Researcher: How can a nanobody cover exposed aromatic and aliphatic side chains while also satisfying the backbone groups and acidic residues around them? That is the problem at this largely beta-stranded site on phenylpyruvate tautomerase PptA, a member of the 4-oxalocrotonate tautomerase family from Pseudomonadota.

The target is: MPLYLCNARPGAVSDTAKAQIAGDITRIHCEATGAPPAFVHVFFFEDGLAPDIGEGTIALYGNIRRGRTDAQKDQIKADMRHAVHQRTNVPLDGIGMSLQDVPASWVMEGGDIMPEPGEEAAWLVAHEAKVAAAKSA

The starting nanobody is: QVQLQESGGGLVQPGGSLRLSCAASGDISGFIMSGWYRQSPGKQRELVATIFIFGFTAHVYSVKGRFTISRENAKNAWYLQMNSLKPEDTGVYYCHALDSSDRESWGQGTQVTVSS

Structure prediction before any mutation:
């Protein structure tokens, strides 16, 4: 199950933008891989521990089943950074992203298993946006 | 960049158990992934299990229900409890970390051999 993390400076990503970004990330991922939307998890943090924002404003991390070229992965990262730019107006220079290859046989547990205290709100926002996006597709 | 050291590997009979430990040389609280890969003879290194920064876990299907991963931030360590071991689990097990800056760190590996 694919996992995406969005770590941002406070105020950079509104609650409305979080829902839109979760939908955009899910759509881009599923178009690239053929994965069902219900398998994509997107989590949002403000000044969280990871991924490092550095000198930018928003940092993204994601994983994707291996088997794509570097050019295909670069295009996926570019599309997701662009989607975040469109939803937040943060300049592209302020939006970083990494995309890690994972095995095709990787099974992710969680999202439906007790999140840590204080993580429930972020999980719920991402989950509901994903479900809404899947039903609209 | 942190250094990782595995312990707990060895020889065990089918159906047996082992517990692997990974000790990190520094703070792990920001690590995106803390986990284990393995390399079986003649195969590529593959993910076995990992635990994410907020407790979300991932594993390969072949170890579901048999292996349990855990992480202790206060001790800068994470663990793999391996139960119901099979000959197919034989390989070199490497602890693996992905830090908050998307940098990978690897241990040197510990041998696990499951043989009658």
């Amino acid at each position: 199950m694919p996992l995406y993390l969005c770590n941002a400076r406070p105020g950079a990503v509104s609650d409305t933008a979080k829902a839109q970004i979760a939908g955009d990330i899910t759509r881009i991922h599923c178009e690239a891989t053929g994965a069902p939307p219900a398998f994509v998890h997107v989590f949002f943090f403000e000044d969280g521990l990871a991924p490092d924002i550095g000198e930018g404003t928003i940092a993204l991390y994601g994983n994707i089943r291996r088997g794509r070229t570097d050019a295909q992965k670069d295009q996926i990262k570019a599309d997701m950074r662009h989607a975040v730019h469109q939803r937040t107006n943060v300049p592209l220079d302020g939006i970083g992203m990494s995309l890690q290859d994972v095995p095709a046989s990787w099974v992710m547990e969680g999202g439906d298993i007790m999140p840590e205290p204080g993580e429930e709100a972020a999980w719920l926002v991402a989950h509901e946006a994903k479900v809404a996006a899947a039903k609209s597709a | 960049q942190v250094q990782l050291q595995e312990s707990g590997g060895g020889l065990v009979q089918p159906g047996g158990s082992l517990r692997l430990s990974c000790a990190a040389s520094g703070d792990i609280s920001g690590f995106i992934m803390s986990g284990w890969y393995r390399q079986s003879p003649g195969k590529q290194r593959e993910l076995v299990a990992t635990i994410f920064i907020f407790g979300f876990t991932a594993h390969v299907y072949s170890v579901k229900g048999r292996f349990t991963i855990s992480r202790e931030n206060a001790k800068n360590a994470w663990y793999l409890q391996m139960n119901s071991l099979k000959p197919e689990d034989t390989g070199v097990y490497y602890c693996h970390a992905l830090d908050s800056s998307d940098r990978e760190s690897w241990g040197q590996g510990t041998q696990v051999t499951v043989s009658s």

Modeller: Every structure and outcome here is computed by a prediction model, with no binding measurements behind it. Numbering runs sequentially along each chain, without an antibody scheme. All edits are in the binder, and each mutant is compared with the parent, the best design so far.

Researcher: Take F54L+L98I. In CDR2, Phe54 rests against target Leu5, Phe43 and Phe45, and in CDR3, Leu98 meets target Tyr61. Does this mutant improve binding?

Modeller: Yes, an improvement is predicted, and it becomes the parent. Leu54 keeps both target phenylalanines but loses Leu5, while Ile98 only grazes target Gln100. These sparser contacts don't explain the gain, and neither edit can be credited alone.

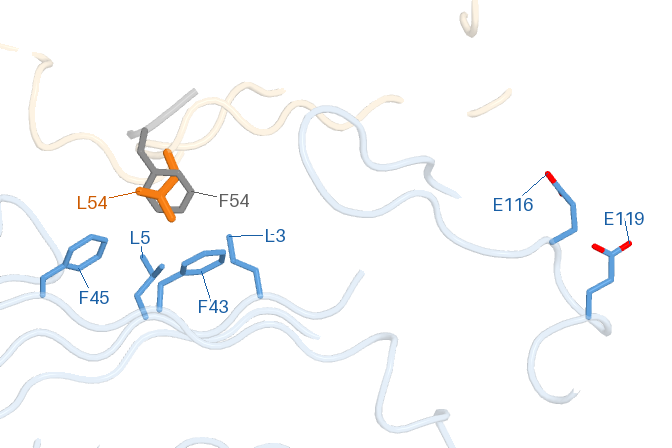
F54L near target Leu5, Phe43 and Phe45, with the old side chain gray, the new one orange and target residues blue. The close-ups each come from a single predicted structure, whose polar contacts are dashed; only those that persist from model to model count as bonds in the text.

Researcher: F52E+F56W changes CDR2, where Phe52 touches target Leu3, Trp106 and Met108, and Phe56 touches target Phe43, Met108 and Gly110. Does binding go down?

Modeller: Yes, predicted binding falls sharply, and no reliable pose emerges. Burying a carboxylate among nonpolar groups is probably costly, though the larger tryptophan may contribute.

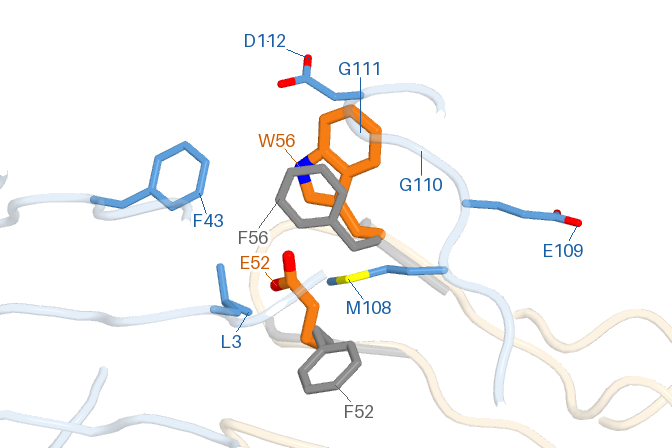
F52E+F56W overlaid on the parent's pose, near target Leu3, Phe43 and Met108.

Researcher: In CDR2, Thr57 makes a backbone hydrogen bond with target Glu109. In CDR3, Ser100 touches target Ala50 and hydrogen-bonds to target Asp52, while Asp102 bonds to target Ser98. Would T57Q+S100T+D102E be preferred over the parent?

Modeller: No, the parent is predicted to bind better. The mutant's placement is uncertain, so I can only suggest that added length or branching upsets the hydrogen-bond geometry.

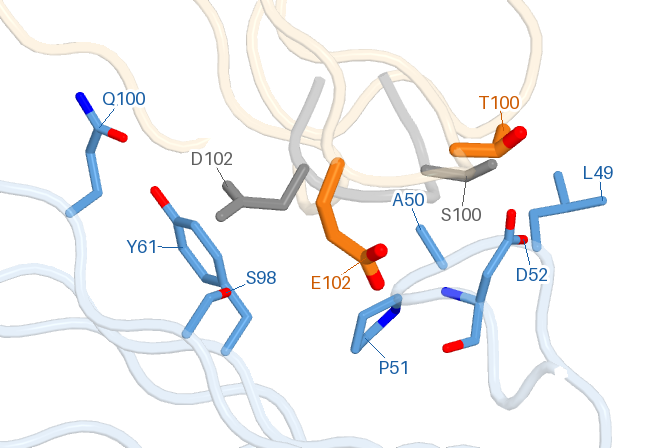
S100T+D102E overlaid on the parent's pose, near target Ala50, Asp52 and Ser98.

Researcher: F56S alone removes the ring lying against target Phe43, Met108 and Gly110. Is that an improvement?

Modeller: No, it is a large predicted regression, with no dependable pose. This single edit shows that position 56 matters, probably because serine is too small and polar to cover that patch.

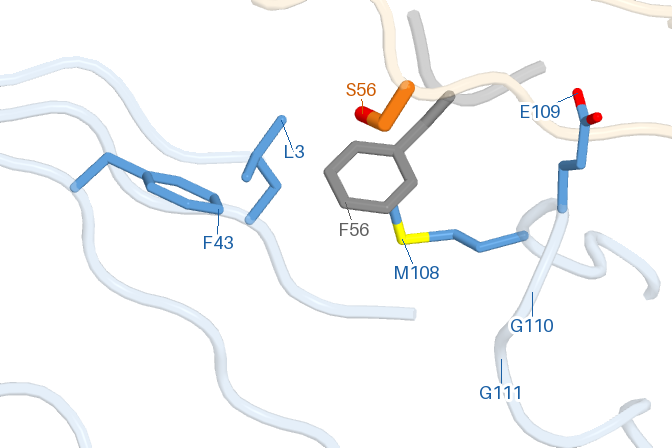
F56S near target Phe43, Met108 and Gly110.

Researcher: F56N+H59F+S100V replaces that same ring, the serine bonded to target Asp52, and CDR2's His59, which bonds to the backbone of target Val107 and touches target Glu109. Does binding drop?

Modeller: Yes, steeply in the prediction, and the binder cannot be placed with confidence. Asparagine may fail to cover the nonpolar patch, and valine lacks serine's hydroxyl, but the three effects can't be separated.

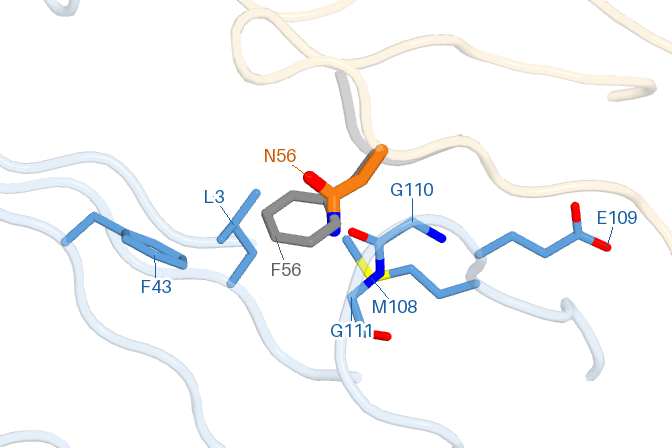
F56N overlaid on the parent's pose, near target Phe43 and Met108.

Researcher: T57I+S100F alters two residues that pair backbone to backbone with target Glu109 and Asp52, respectively. Would it be preferred?

Modeller: No, the parent is expected to bind far better. The new contacts are unresolved. Backbone bonds can survive a substitution in principle, but these bulkier side chains may keep the chains from lining up.

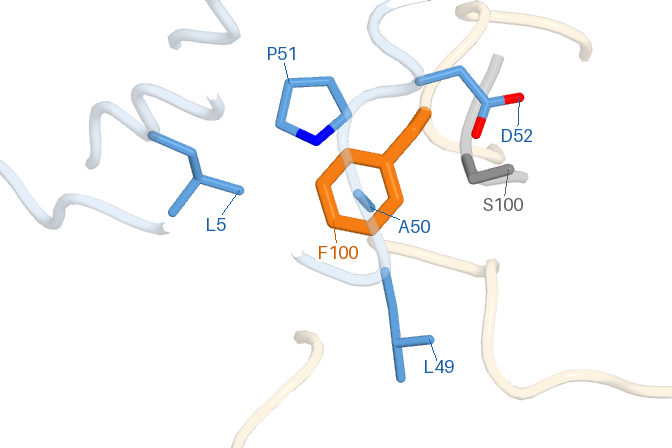
S100F overlaid on the parent's pose, near target Ala50, Pro51 and Asp52.

Researcher: CDR1's Ser29 brushes target Leu49, Phe56 covers the patch around target Phe43, and CDR2's Ala58 sits against target Trp106 and Met108. Does S29A+F56R+A58F improve binding?

Modeller: No, predicted binding is about level, so the parent stays. The binder adopts a different pose. Arg56 forms salt bridges with target Glu31 and Asp79, though near the like charge of target Arg27. Phe58 meets target His82 and Gln86, and Ala29 has no stable partner. Because this is another surface, it doesn't show that arginine suits the original patch.

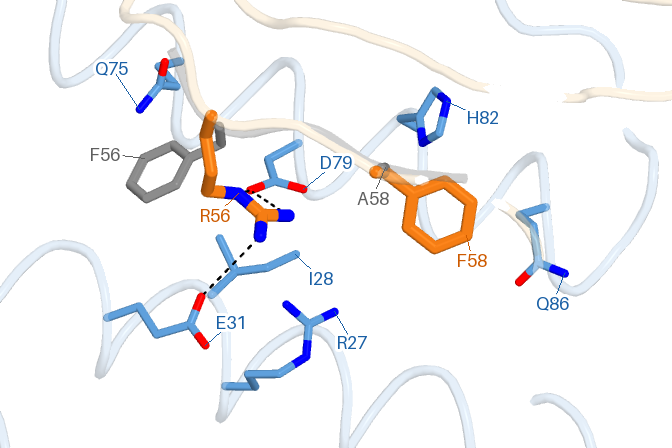
F56R+A58F with the parent overlaid on the mutant's pose, near target Arg27, Glu31, Asp79, His82 and Gln86.

Researcher: I32W enlarges a CDR1 residue nestled against target Ala50, Pro51 and Tyr61. Does binding go down?

Modeller: Yes, it is predicted to weaken, and the pose becomes uncertain. Both side chains are hydrophobic, so the indole's size or shape is the likely difficulty.

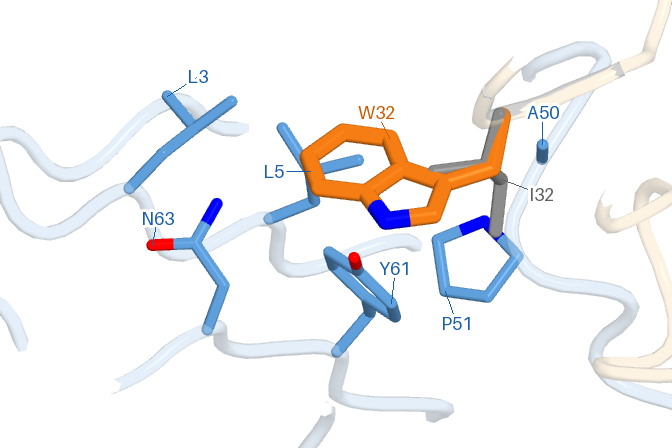
I32W overlaid on the parent's pose, near target Ala50, Pro51 and Tyr61.

Researcher: Phe52 lies against target Leu3, Trp106 and Met108, Leu54 meets target Phe43 and Phe45, and CDR3's Ser101 hydrogen-bonds to target Asp52. Would F52R+L54Y+S101D be preferred?

Modeller: No, modelled binding strongly favors the parent, and the mutant has no trustworthy pose. Arginine would bring charge into a nonpolar spot, and Asp101 could repel target Asp52. The tyrosine's own effect is unknown.

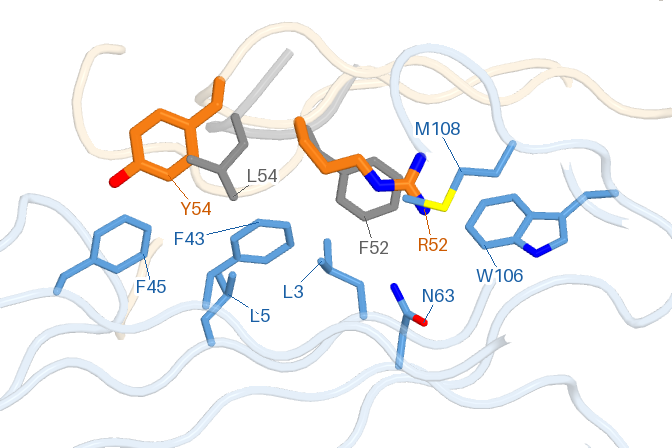
F52R+L54Y overlaid on the parent's pose, near target Phe43, Phe45 and Trp106.

Researcher: T50Y+L54V enlarges CDR2's Thr50, which touches target Trp106, and shortens the leucine on target Phe43 and Phe45. Is it an improvement?

Modeller: No, the prediction is a large regression, without a clear placement. Tyrosine may crowd the target tryptophan, valine may fall short of the phenylalanines, or both.

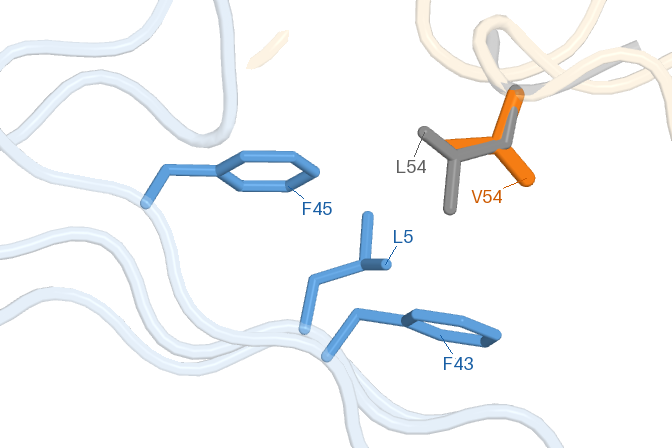
L54V overlaid on the parent's pose, near target Leu5, Phe43 and Phe45.

Researcher: D102S replaces the aspartate that leans on target Ser98 and hydrogen-bonds to it. Does binding decline?

Modeller: No, predicted binding rises instead, and this mutant becomes the parent. Ser102 still hydrogen-bonds to target Ser98. A neutral hydroxyl probably sheds water more cheaply than a carboxylate while serving the same partner.

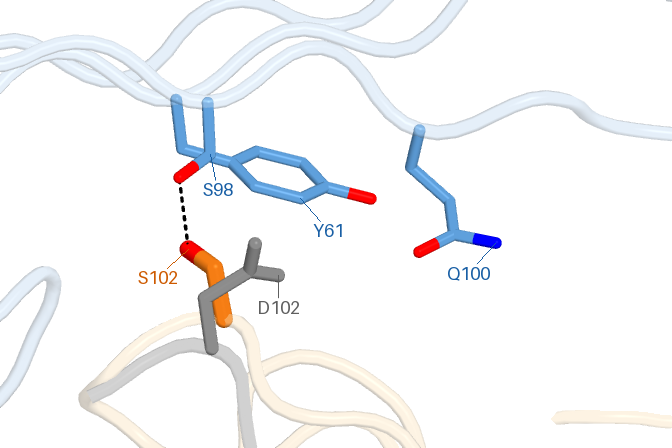
D102S near target Tyr61, Ser98 and Gln100.

Researcher: CDR1's Met33 rests on target Trp106, Ser101 bonds to target Asp52, and CDR3's Glu104 has no consistent contact. Would M33K+S101I+E104F be preferred?

Modeller: No, the parent is predicted to bind much better. With no settled pose, plausible causes are a charge forced into close nonpolar packing at 33 and the missing hydroxyl at 101.

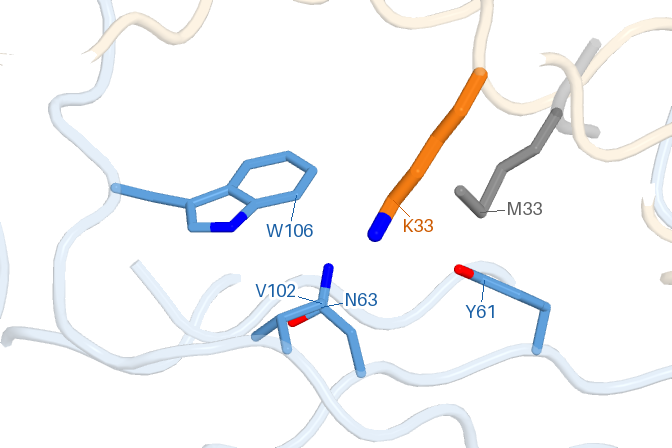
M33K near target Tyr61, Asn63 and Trp106.

Researcher: S102G removes the side chain from the serine bonded to target Ser98. Does that improve binding?

Modeller: No, it is a predicted regression. Gly102 hardly reaches target Ser98, and the hydrogen bond is gone. That suggests serine offers more than small size and neutrality, although glycine may also loosen the loop.

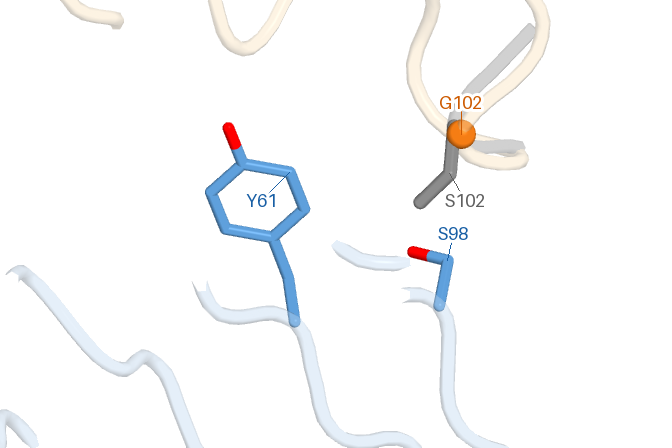
S102G near target Tyr61 and Ser98.

Researcher: I32V+F52W trims the isoleucine on target Ala50, Pro51 and Tyr61, and enlarges the ring on target Leu3, Trp106 and Met108. Does binding go down?

Modeller: Yes, computed binding falls a long way, leaving no convincing pose. Both positions stay hydrophobic, so shape probably matters at one or both.

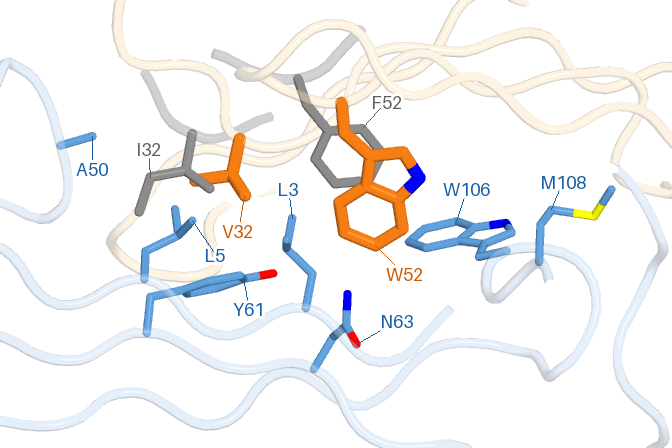
I32V+F52W near target Leu3, Ala50, Tyr61 and Trp106.

Researcher: In the current parent's CDR2, Ile53 only skims target Leu5, Leu49 and Ala50, Leu54 meets target Phe43 and Phe45, and Phe56 rests on target Phe43. Would I53F+L54F+F56L be preferred?

Modeller: Yes, it is predicted to bind better and becomes the parent. Phe53 settles against target Phe45, Leu49 and Ala50, the restored Phe54 regains target Leu5, and Leu56 reaches target Phe43, Met108 and Ile113. Elsewhere, Phe52 loses target Met108 and Ser100 loses target Ala50. Broader nonpolar coverage probably outweighs those losses, though no single edit can claim the gain.

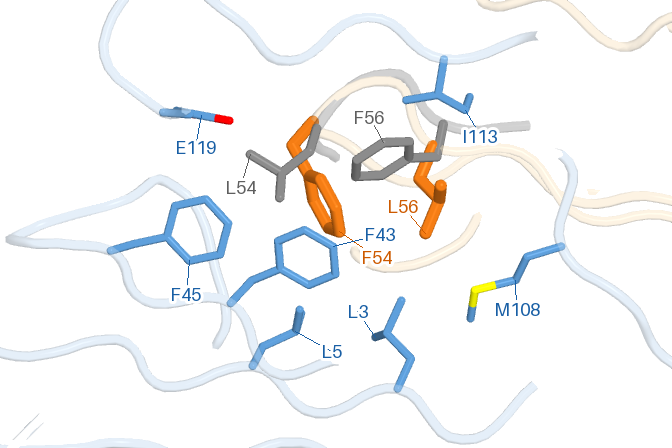
L54F+F56L near target Leu5, Phe43, Phe45, Met108 and Ile113.

Researcher: S34T+F53S changes CDR1's Ser34, which has no regular partner, and the ring now on target Phe45, Leu49 and Ala50. Is it an improvement?

Modeller: No, a large regression is predicted, and the pose is unreliable. Losing the ring's packing is a likely cause, but Thr34 could also disturb the binder internally.

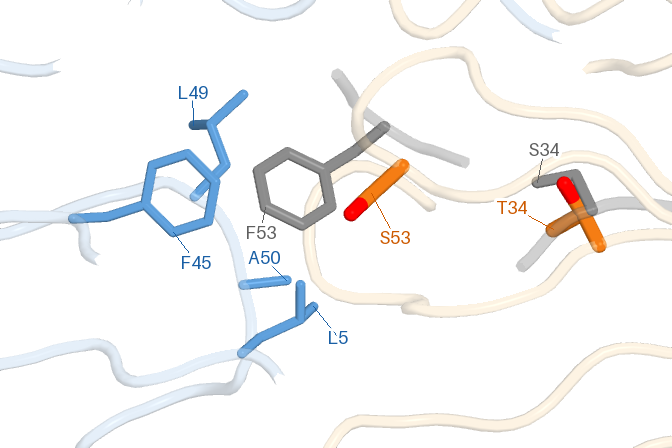
S34T+F53S near target Phe45, Leu49 and Ala50.

Researcher: Which design is best overall?

Modeller: The one carrying I53F+F56L+L98I+D102S, with position 54 back at phenylalanine. It is predicted to bind far better than the start, with moderate confidence in the interface.

Its sequence is: QVQLQESGGGLVQPGGSLRLSCAASGDISGFIMSGWYRQSPGKQRELVATIFFFGLTAHVYSVKGRFTISRENAKNAWYLQMNSLKPEDTGVYYCHAIDSSSRESWGQGTQVTVSS

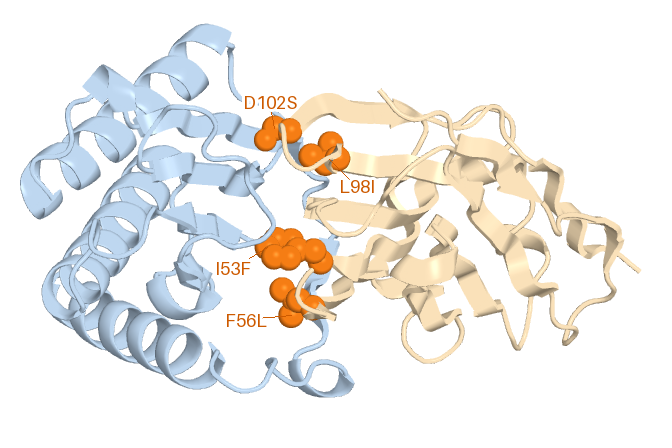
The final complex, with the target pale blue, the binder pale orange and side chains that differ from the start as orange spheres.

Researcher: What does this target want from a binder?

Modeller: The predictions favor a hydrophobic CDR2, with Phe52, Phe53, Phe54 and Leu56 spread over target Leu3, Leu5, Phe43, Phe45, Trp106 and Met108. Leucine and phenylalanine both appear at 54 and 56 in favored designs. The binder's Met33, Thr50, Ala58 and framework Leu47 gather around target Trp106, while Ile32 and Ile98 meet target Tyr61.

Around that core, they favor backbone pairing from binder 57 and 59 to target Glu109 and Val107, and small hydrogen-bonding residues at 100 and 101 for target Asp52. Serine is preferred to aspartate or glycine at 102, although its bond to target Ser98 is not among the final model's contacts. In that model, Glu104 bonds to target Gln100.

They disfavor a small polar residue at 56 and tryptophan at 32. Less certainly, since those edits come in combinations, they also argue against charge at 33, 52 or 101, extra bulk at 50, 52 or 100, and serine at 53.